The target is a heavy metal-binding domain-containing protein from Lactobacillaceae, or possibly one domain of it. The site is a helical face of mixed charged and hydrophobic residues, together with the N-terminus and its adjoining strand.

Target sequence: MFLTTGEINRTYTIKGIVNATVKKELTSDQLDQVDEFDDLYTEVKGKLIERAVAKGGEGIIAVRFEPQVVRVSVGPKYLMLHGYGTVIGFPRK

Starting antibody Fv: VH: QVQLVQSGAEVKKPGASVKVSCKASGYTFTSYLMNWMRQAPGQGLEWMGWINSEDGATTYADKFQGRVTFTLDTSISTAYMELSRLRSDDTAVYYCARDKDPDSPFRNYYWGQGTLVTVSS VL: DVVMTQSPLSLPVTLGQPASISCRSSQSFLSGNGVLLIHWYLQKPGQSPQLLIYLVSLRASGVPDRFSGSGSGTDFTLKISRVEAEDVGVYYCMQGMQPPQTFGQGTKLEIK

The two are predicted to dock like this:
Amino acid sequence: MFLTTGEINRTYTIKGIVNATVKKELTSDQLDQVDEFDDLYTEVKGKLIERAVAKGGEGIIAVRFEPQVVRVSVGPKYLMLHGYGTVIGFPRK
Amino acid sequence: QVQLVQSGAEVKKPGASVKVSCKASGYTFTSYLMNWMRQAPGQGLEWMGWINSEDGATTYADKFQGRVTFTLDTSISTAYMELSRLRSDDTAVYYCARDKDPDSPFRNYYWGQGTLVTVSS
Amino acid sequence: DVVMTQSPLSLPVTLGQPASISCRSSQSFLSGNGVLLIHWYLQKPGQSPQLLIYLVSLRASGVPDRFSGSGSGTDFTLKISRVEAEDVGVYYCMQGMQPPQTFGQGTKLEIK
């Protein structure tokens, strides 16, 4: 199983779209904690891969990530990370 | 809160079939995949396959293809595993398992208590 | 099928001492994305398995930080920094990268 933000030069079949979303609460002290955002990417990539395997996928192409800071009214701020891509498989003879 | 309660132990003869139930509570049954695993006495875990509780789509491990059937009764939030043409080496504890959330298949955070199936002549 | 091979199969440990369990896959999982579906479970005596570590190194909810996971390629490790009595049981690694999902044969941890 692999992920890529680009395309591949190989014949494949499309098995569908896969998406995943994770979030993390932000506090004012976390601006210097860049490595905690890397864990968020690890988590969303993990979910994309697991869902693609469940679809019988062998790879995910055209992967995109969309970070977003959100707040619901007077509640805390969150960093949300959306990931999505196209699940593919390779034809068998 | 989340509970997976399996049917009781069974004793079967070779050539028979067994159907194990897994009743779910504490969550929206149709939002999750249900995995089935087994564990022979003194042995490790073996994945048998899953069923998507939303649409009923199944995936069976090649070893069990043709002998195992996963079904659902969504009206009572229950999944079933039926294994046919039983052999003595099918003696095992059978487990249903579910992920903590719908976007984490294969993490198997919640497990049923297990169902012992004994196959003996 | 991908074979997951654990070492050791039996691990007697003195309370309060560290423990380390190795898991080796028959295939390398290098995909260039740095994320691997390698999970660890503990089955305590008389209980169903429980998830400890997922995605190589992330702790499941409620798992103490004395448990850690690491690894890449074919070699993965679960470490317990200080073994407690509640840690007794059989530890399994699992790969979800290629169907069928496969488990290691188990490592029985006991207090000596």

Numbering runs sequentially along each chain, and binder residues are marked VH or VL. Every structure and binding verdict here is computed, not measured. Each variant is built on the best design so far, called the parent sequence.

Problem: Would swapping the starting design for the VH Leu33Tyr + VL Asn33Asp variant improve our hit against the target?

Solution: Yes, an improvement is predicted, and this becomes the parent sequence. VL Asn33 only grazes the target, whereas aspartate rests against target Lys45 and forms a salt bridge. VL Leu58 also gains contact with target Asp39. VH position 33 just brushes target Ala54 either way, so the charge pair is the likelier explanation, though neither change is tested alone.

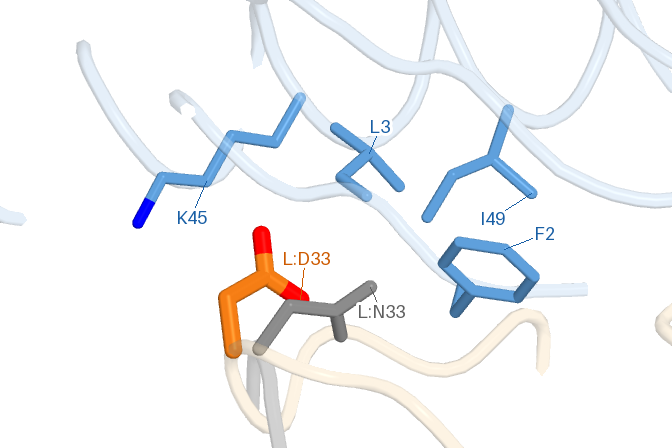
VL Asn33Asp near target Phe2, Leu3, Lys45 and Ile49, with the old side chain gray, the new one orange and target residues blue. Only one of the repeated predictions is pictured each time, with dashes for its possible hydrogen bonds; a bond that most other predictions lack is treated as absent in the text.

Problem: Is VH Asp103Asn + VH Arg107Lys + VL Leu30Asp expected to increase affinity for the target?

Solution: Yes, an increase is expected, and all three changes carry forward. VH Asn103 makes a backbone hydrogen bond with target Arg51, which aspartate simply lies against. VH Arg107 bridges target Glu43 and Glu50, while lysine pairs with Glu50 alone. VL position 30 stays peripheral. Elsewhere, VH Pro105 meets target Glu50, and VL Ser31 bonds backbone to backbone with target Leu3. These gains may outweigh the new approach of VH Asp101 to the like-charged target Glu50.

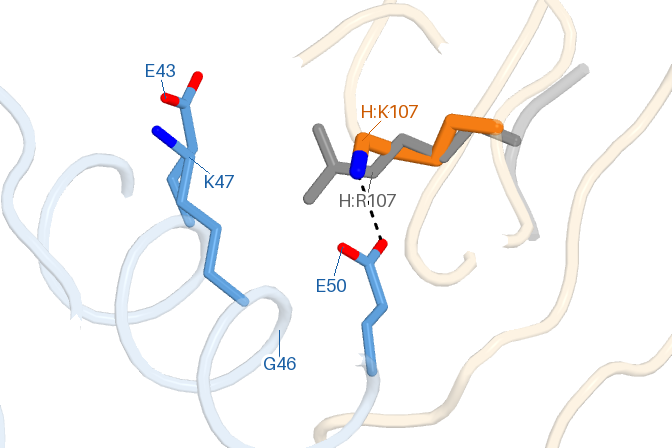
VH Arg107Lys with target Glu43, Gly46, Lys47 and Glu50.

Problem: Would VH Asp101Met + VL Leu37Trp bind more weakly than the parent sequence, or more strongly?

Solution: Far more weakly, the prediction says. Methionine cannot keep the salt bridge between VH Asp101 and target Lys47, and tryptophan may be too large where VL Leu37 fits against target Ile49 and Glu50. The variant cannot be placed reliably, so both explanations are inferences from the old contacts.

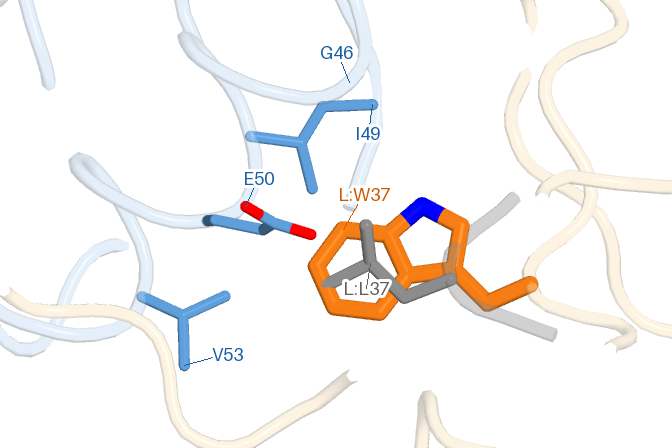
VL Leu37Trp with target Gly46, Ile49, Glu50 and Val53.

Problem: Where does VH Asp101Gln + VL Asp33Trp + VL Val35Thr stand relative to the parent sequence?

Solution: Behind it in predicted binding. VH Gln101 still touches target Lys47 but has no charge to pair with it. VL Trp33 trades the salt bridge with target Lys45 for contact with Leu3. The more polar VL Thr35 keeps target Thr42 and Lys45 but loses Ile49. Although VL Met97 now reaches that isoleucine, VH Lys107 no longer lies against target Glu50. The new hydrophobic contacts apparently cannot repay these losses.

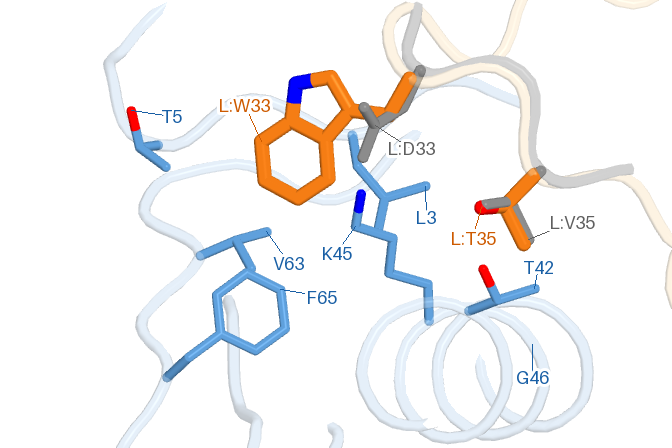
VL Val35Thr + VL Asp33Trp with target residues including Leu3, Thr42 and Lys45.

Problem: Does VL Asp30Lys + VL Asp33Thr strengthen or weaken the complex?

Solution: It greatly weakens the modelled complex. VL Lys30 loses aspartate's faint touch on target Met1 and Phe2, and VL Thr33 meets target Leu3 instead of pairing with Lys45. A less acidic loop plausibly suits that lysine poorly. VH Trp50, Asn103 and Pro105 also lose contacts with the helix.

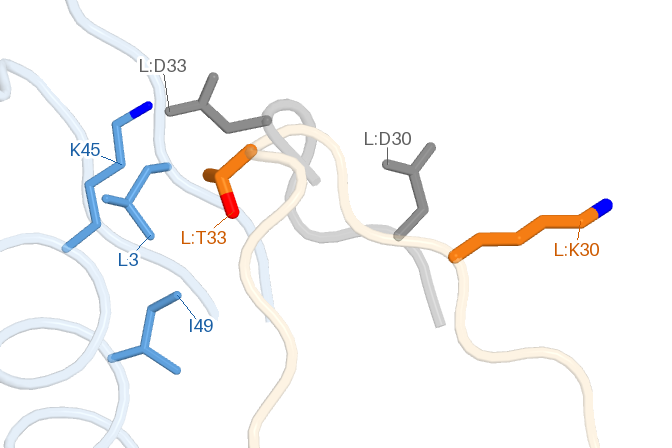
VL Asp33Thr + VL Asp30Lys with target Leu3, Lys45 and Ile49.

Problem: How does VH Trp50Val + VH Phe106Asn + VL Leu58Tyr change binding?

Solution: It severely erodes predicted binding. In the parent sequence, VH Trp50 covers target Ala54, VH Phe106 covers target Glu50 and Val53, and VL Leu58 lies along target Asp39, Thr42 and Glu43. Removing two rings and adding one elsewhere may spoil the fit, but there is no trustworthy structure to show how.

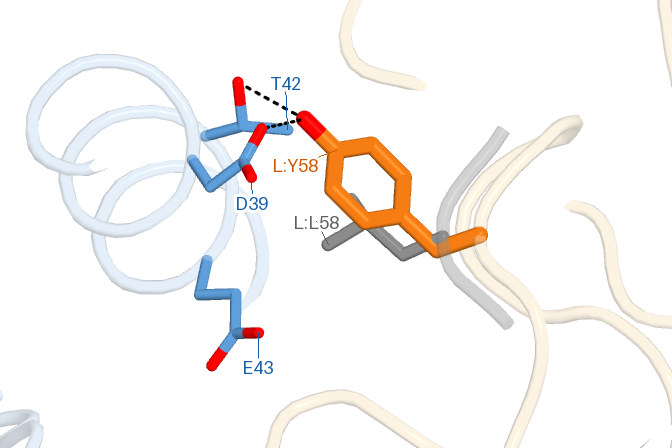
VL Leu58Tyr with target Asp39, Thr42 and Glu43.

Problem: Would swapping the parent sequence for VH Ser104Lys + VL Leu37Asn improve our hit?

Solution: No, a large setback is predicted. VH Ser104 hydrogen-bonds to target Arg51, which could repel a lysine. Asparagine at VL position 37 offers a polar amide where leucine gives target Ile49 a hydrophobic partner. Either could hurt, and the variant's own contacts remain uncertain.

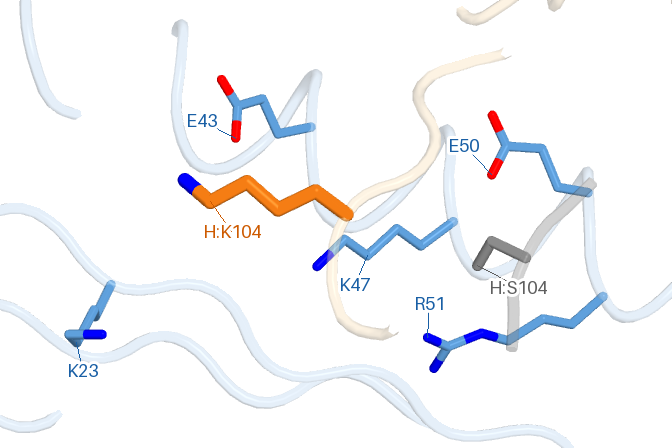
VH Ser104Lys, laid onto the earlier design's pose, with target residues including Lys47, Glu50 and Arg51.

Problem: Is VH Pro105Lys + VL Asp33Trp + VL Tyr54Thr expected to increase affinity?

Solution: No, a large decrease is expected. VH Pro105 sits against target Glu50, VL Asp33 pairs with target Lys45, and the framework residue VL Tyr54 hydrogen-bonds to target Glu43. Tryptophan cannot form that salt bridge, and threonine is probably too short to replace tyrosine. No dependable arrangement emerges to separate these effects.

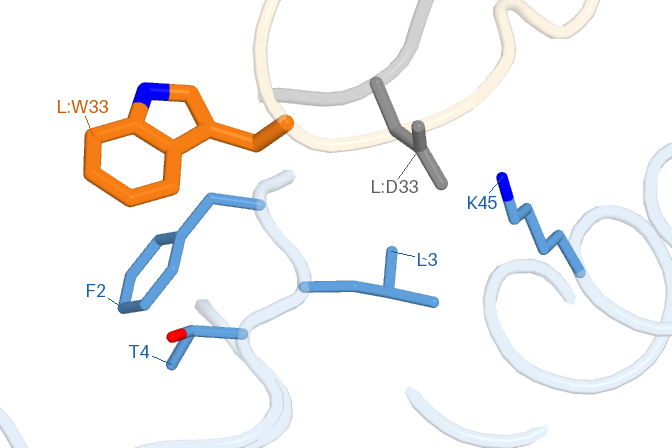
VL Asp33Trp with target Phe2, Leu3, Thr4 and Lys45.

Problem: Would VH Phe106Ser + VL Leu58Met + VL Pro99Leu bind more weakly or more strongly?

Solution: More strongly, by prediction, and it becomes the parent sequence. VH Ser106 gives up phenylalanine's contact with target Val53 but hydrogen-bonds to Glu50 through both side chain and backbone, which suits a carboxylate. VL Met58 retains target Asp39, Thr42 and Glu43, and VL Leu99 retains target Val53. VH Asp101 also no longer sits close to target Glu50. Better surroundings for that glutamate may explain the gain, though no change is isolated.

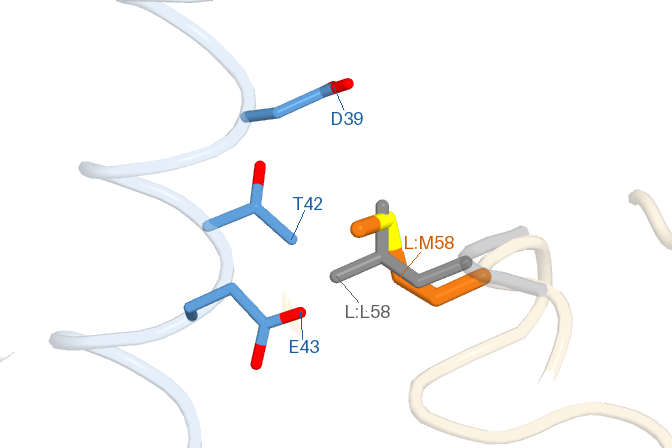
VL Leu58Met with target Asp39, Thr42 and Glu43.

Problem: Where does VH Asn103Ile + VH Pro105Gly + VL Gly96Tyr stand against this parent sequence?

Solution: Far behind in computed binding. VL Tyr96 reaches target Glu50 and Val53, where glycine only skims the valine. However, both changed VH residues lose their hold, and backbone hydrogen bonds vanish between VH Pro102 and target Arg51 and between VH Ser106 and target Glu50. Glycine may loosen CDR-H3, or tyrosine may crowd it.

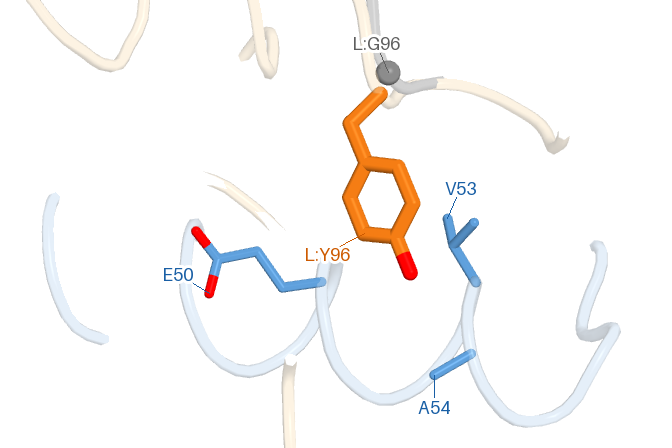
VL Gly96Tyr with target Glu50, Val53 and Ala54.

Problem: Does VH Ser104Glu + VL Leu55Thr strengthen or weaken the complex?

Solution: It weakens the predicted complex sharply. Unlike the lightly engaged serine, VH Glu104 forms a salt bridge with target Lys47, but it also approaches the negative Glu50. VL Leu55 fits against target Thr42 and Gly46, while the shorter threonine hardly reaches Thr42. VH Asp101 and VL Met58 lose contacts too. Repulsion and poorer packing together may outweigh the new bridge.

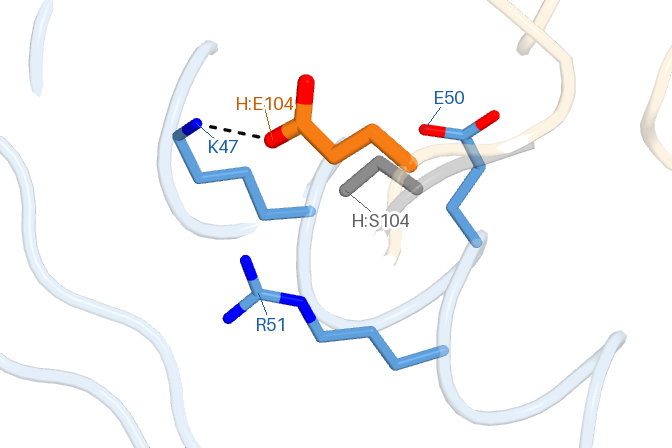
VH Ser104Glu with target Lys47, Glu50 and Arg51.

Problem: Briefly, how does VH Ser106His + VL Ser31Val change binding?

Solution: It erodes modelled binding heavily. VH His106 still touches target Glu50 but lacks serine's hydrogen bonds. VL Val31 keeps the backbone bond to target Leu3, and its loop gains others. Yet VL Asp33 loses its salt bridge with target Lys45, and VL Val35 leaves target Ile49. Extra backbone bonds seem a poor substitute for those interactions.

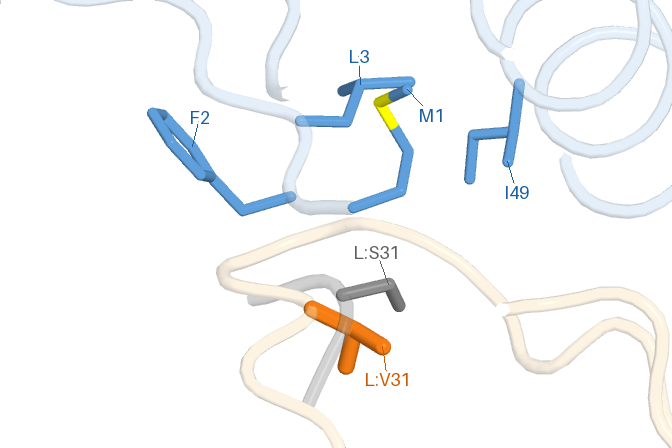
VL Ser31Val with target Met1, Phe2, Leu3 and Ile49.

Problem: Would adopting VL Asp30Gly + VL Leu55Asn improve our hit?

Solution: No, the prediction is a major setback. Neither new residue holds a consistent contact, and the binder shifts, losing interactions with target Leu3, Lys45 and Lys47. Asparagine may be too polar to replace leucine over target Thr42 and Gly46. VL Asp30 makes little contact itself, but glycine could slacken its loop.

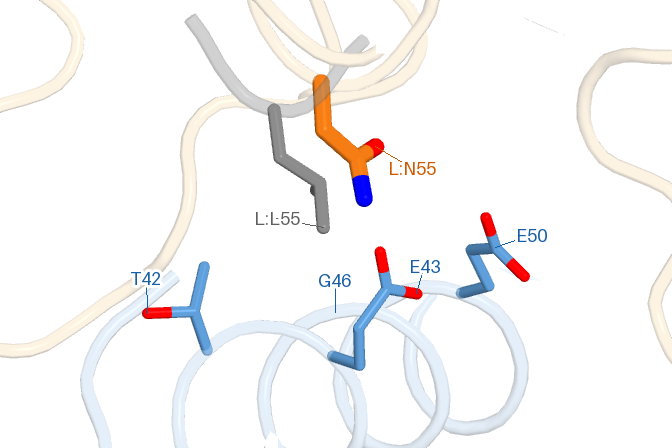
VL Leu55Asn with target Thr42, Glu43, Gly46 and Glu50.

Problem: Is VH Pro102Trp + VL Ser31Tyr + VL Met97Phe expected to increase affinity?

Solution: No, a decrease is expected. VH Trp102 preserves the backbone bond to target Arg51, and VL Phe97 preserves contact with target Met1 and Ile49. VL Tyr31 leans on target Met1 and Phe2 but gives up serine's backbone bond to Leu3, which may be the costly exchange.

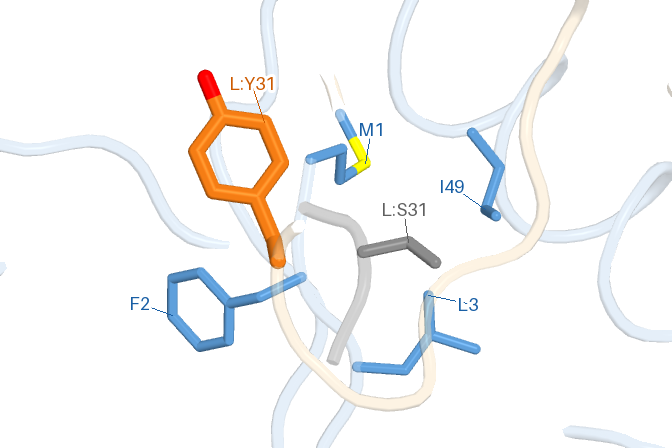
VL Ser31Tyr with target Met1, Phe2, Leu3 and Ile49.

Problem: Would VH Asp99Arg + VL Tyr54Asn + VL Met97Leu bind more weakly or more strongly?

Solution: Much more weakly, as computed. VH Asp99 lies near target Glu50, so arginine looks attractive on charge alone, though it needs more room. Meanwhile, VL Asn54 may not reach target Glu43 as tyrosine does, and VL Leu97 reshapes a side chain touching target Met1 and Ile49. Without a reliable structure, the cause stays open.

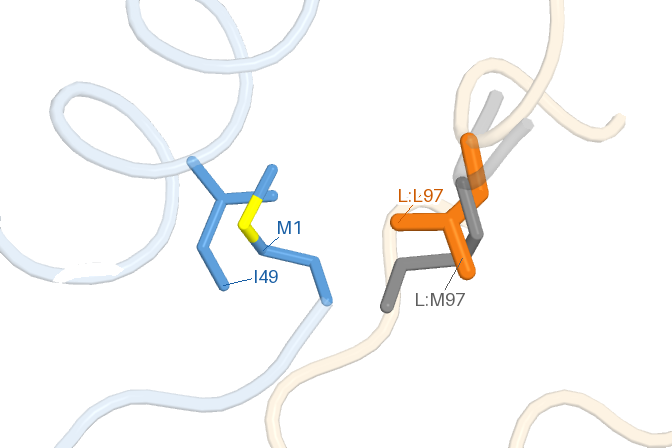
VL Met97Leu with target Met1 and Ile49.

Problem: Where does VL Gly32Ile + VL Gly96Ile stand relative to the parent sequence?

Solution: Far behind in predicted binding. These positions only brush target Leu3 and Val53, respectively, before and after, so their own contacts explain little. VH Asp99 is no longer near target Glu50, but VL Ser31 loses its backbone bond to target Leu3. Perhaps the glycines allow loop shapes that branched isoleucine resists.

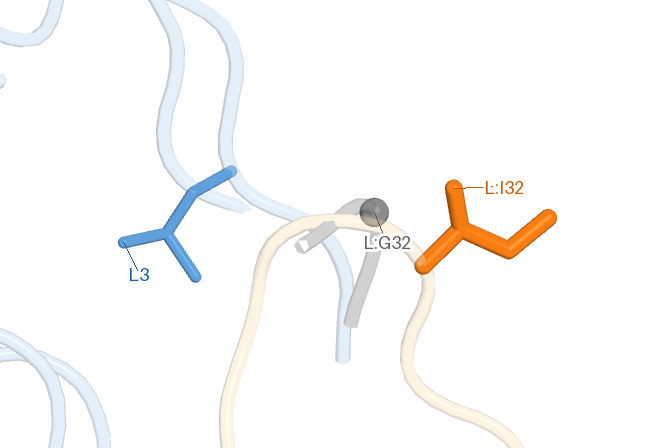
VL Gly32Ile with target Leu3.

The best design overall carries VH Leu33Tyr + Asp103Asn + Phe106Ser + Arg107Lys and VL Leu30Asp + Asn33Asp + Leu58Met + Pro99Leu. It is predicted to bind far better than the start, with moderate confidence in its modelled interface.

Final sequence: VH: QVQLVQSGAEVKKPGASVKVSCKASGYTFTSYYMNWMRQAPGQGLEWMGWINSEDGATTYADKFQGRVTFTLDTSISTAYMELSRLRSDDTAVYYCARDKDPNSPSKNYYWGQGTLVTVSS VL: DVVMTQSPLSLPVTLGQPASISCRSSQSFDSGDGVLLIHWYLQKPGQSPQLLIYLVSMRASGVPDRFSGSGSGTDFTLKISRVEAEDVGVYYCMQGMQLPQTFGQGTKLEIK

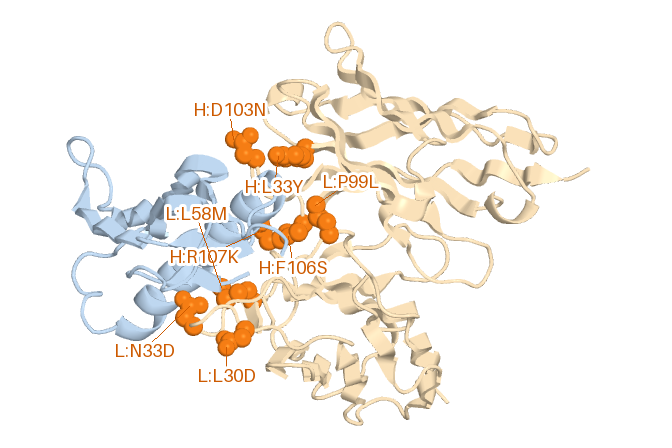
The whole final complex, with the target pale blue, the binder pale orange and side chains that differ from the start as orange spheres.

What does this target want from a binder? The predictions favor polar partners for its charged helix residues. VH Lys107 and the small, hydrogen-bonding VH Ser106 meet target Glu50, the acidic VL Asp33 pairs with target Lys45, and VL Tyr54 reaches target Glu43. VH Asp101 lies against target Lys47. Backbone bonds tie VH Pro102 and Asn103 to target Arg51, and VL Ser31 to target Leu3.

Around these, the predictions favor hydrophobic side chains: VL Val35, Leu37 and Met97 at target Ile49, VL Leu55 and Met58 around target Thr42, VL Leu99 at target Val53, and VH Trp50 at target Ala54. Because the changes come in groups, the warnings are tentative. Variants fare worse when they remove the charge at VL 33, put polar residues at VL 37 or 55, shorten VL Tyr54, replace VH Pro105, add charge at VH 104, or add bulk at VL Gly32 or Gly96.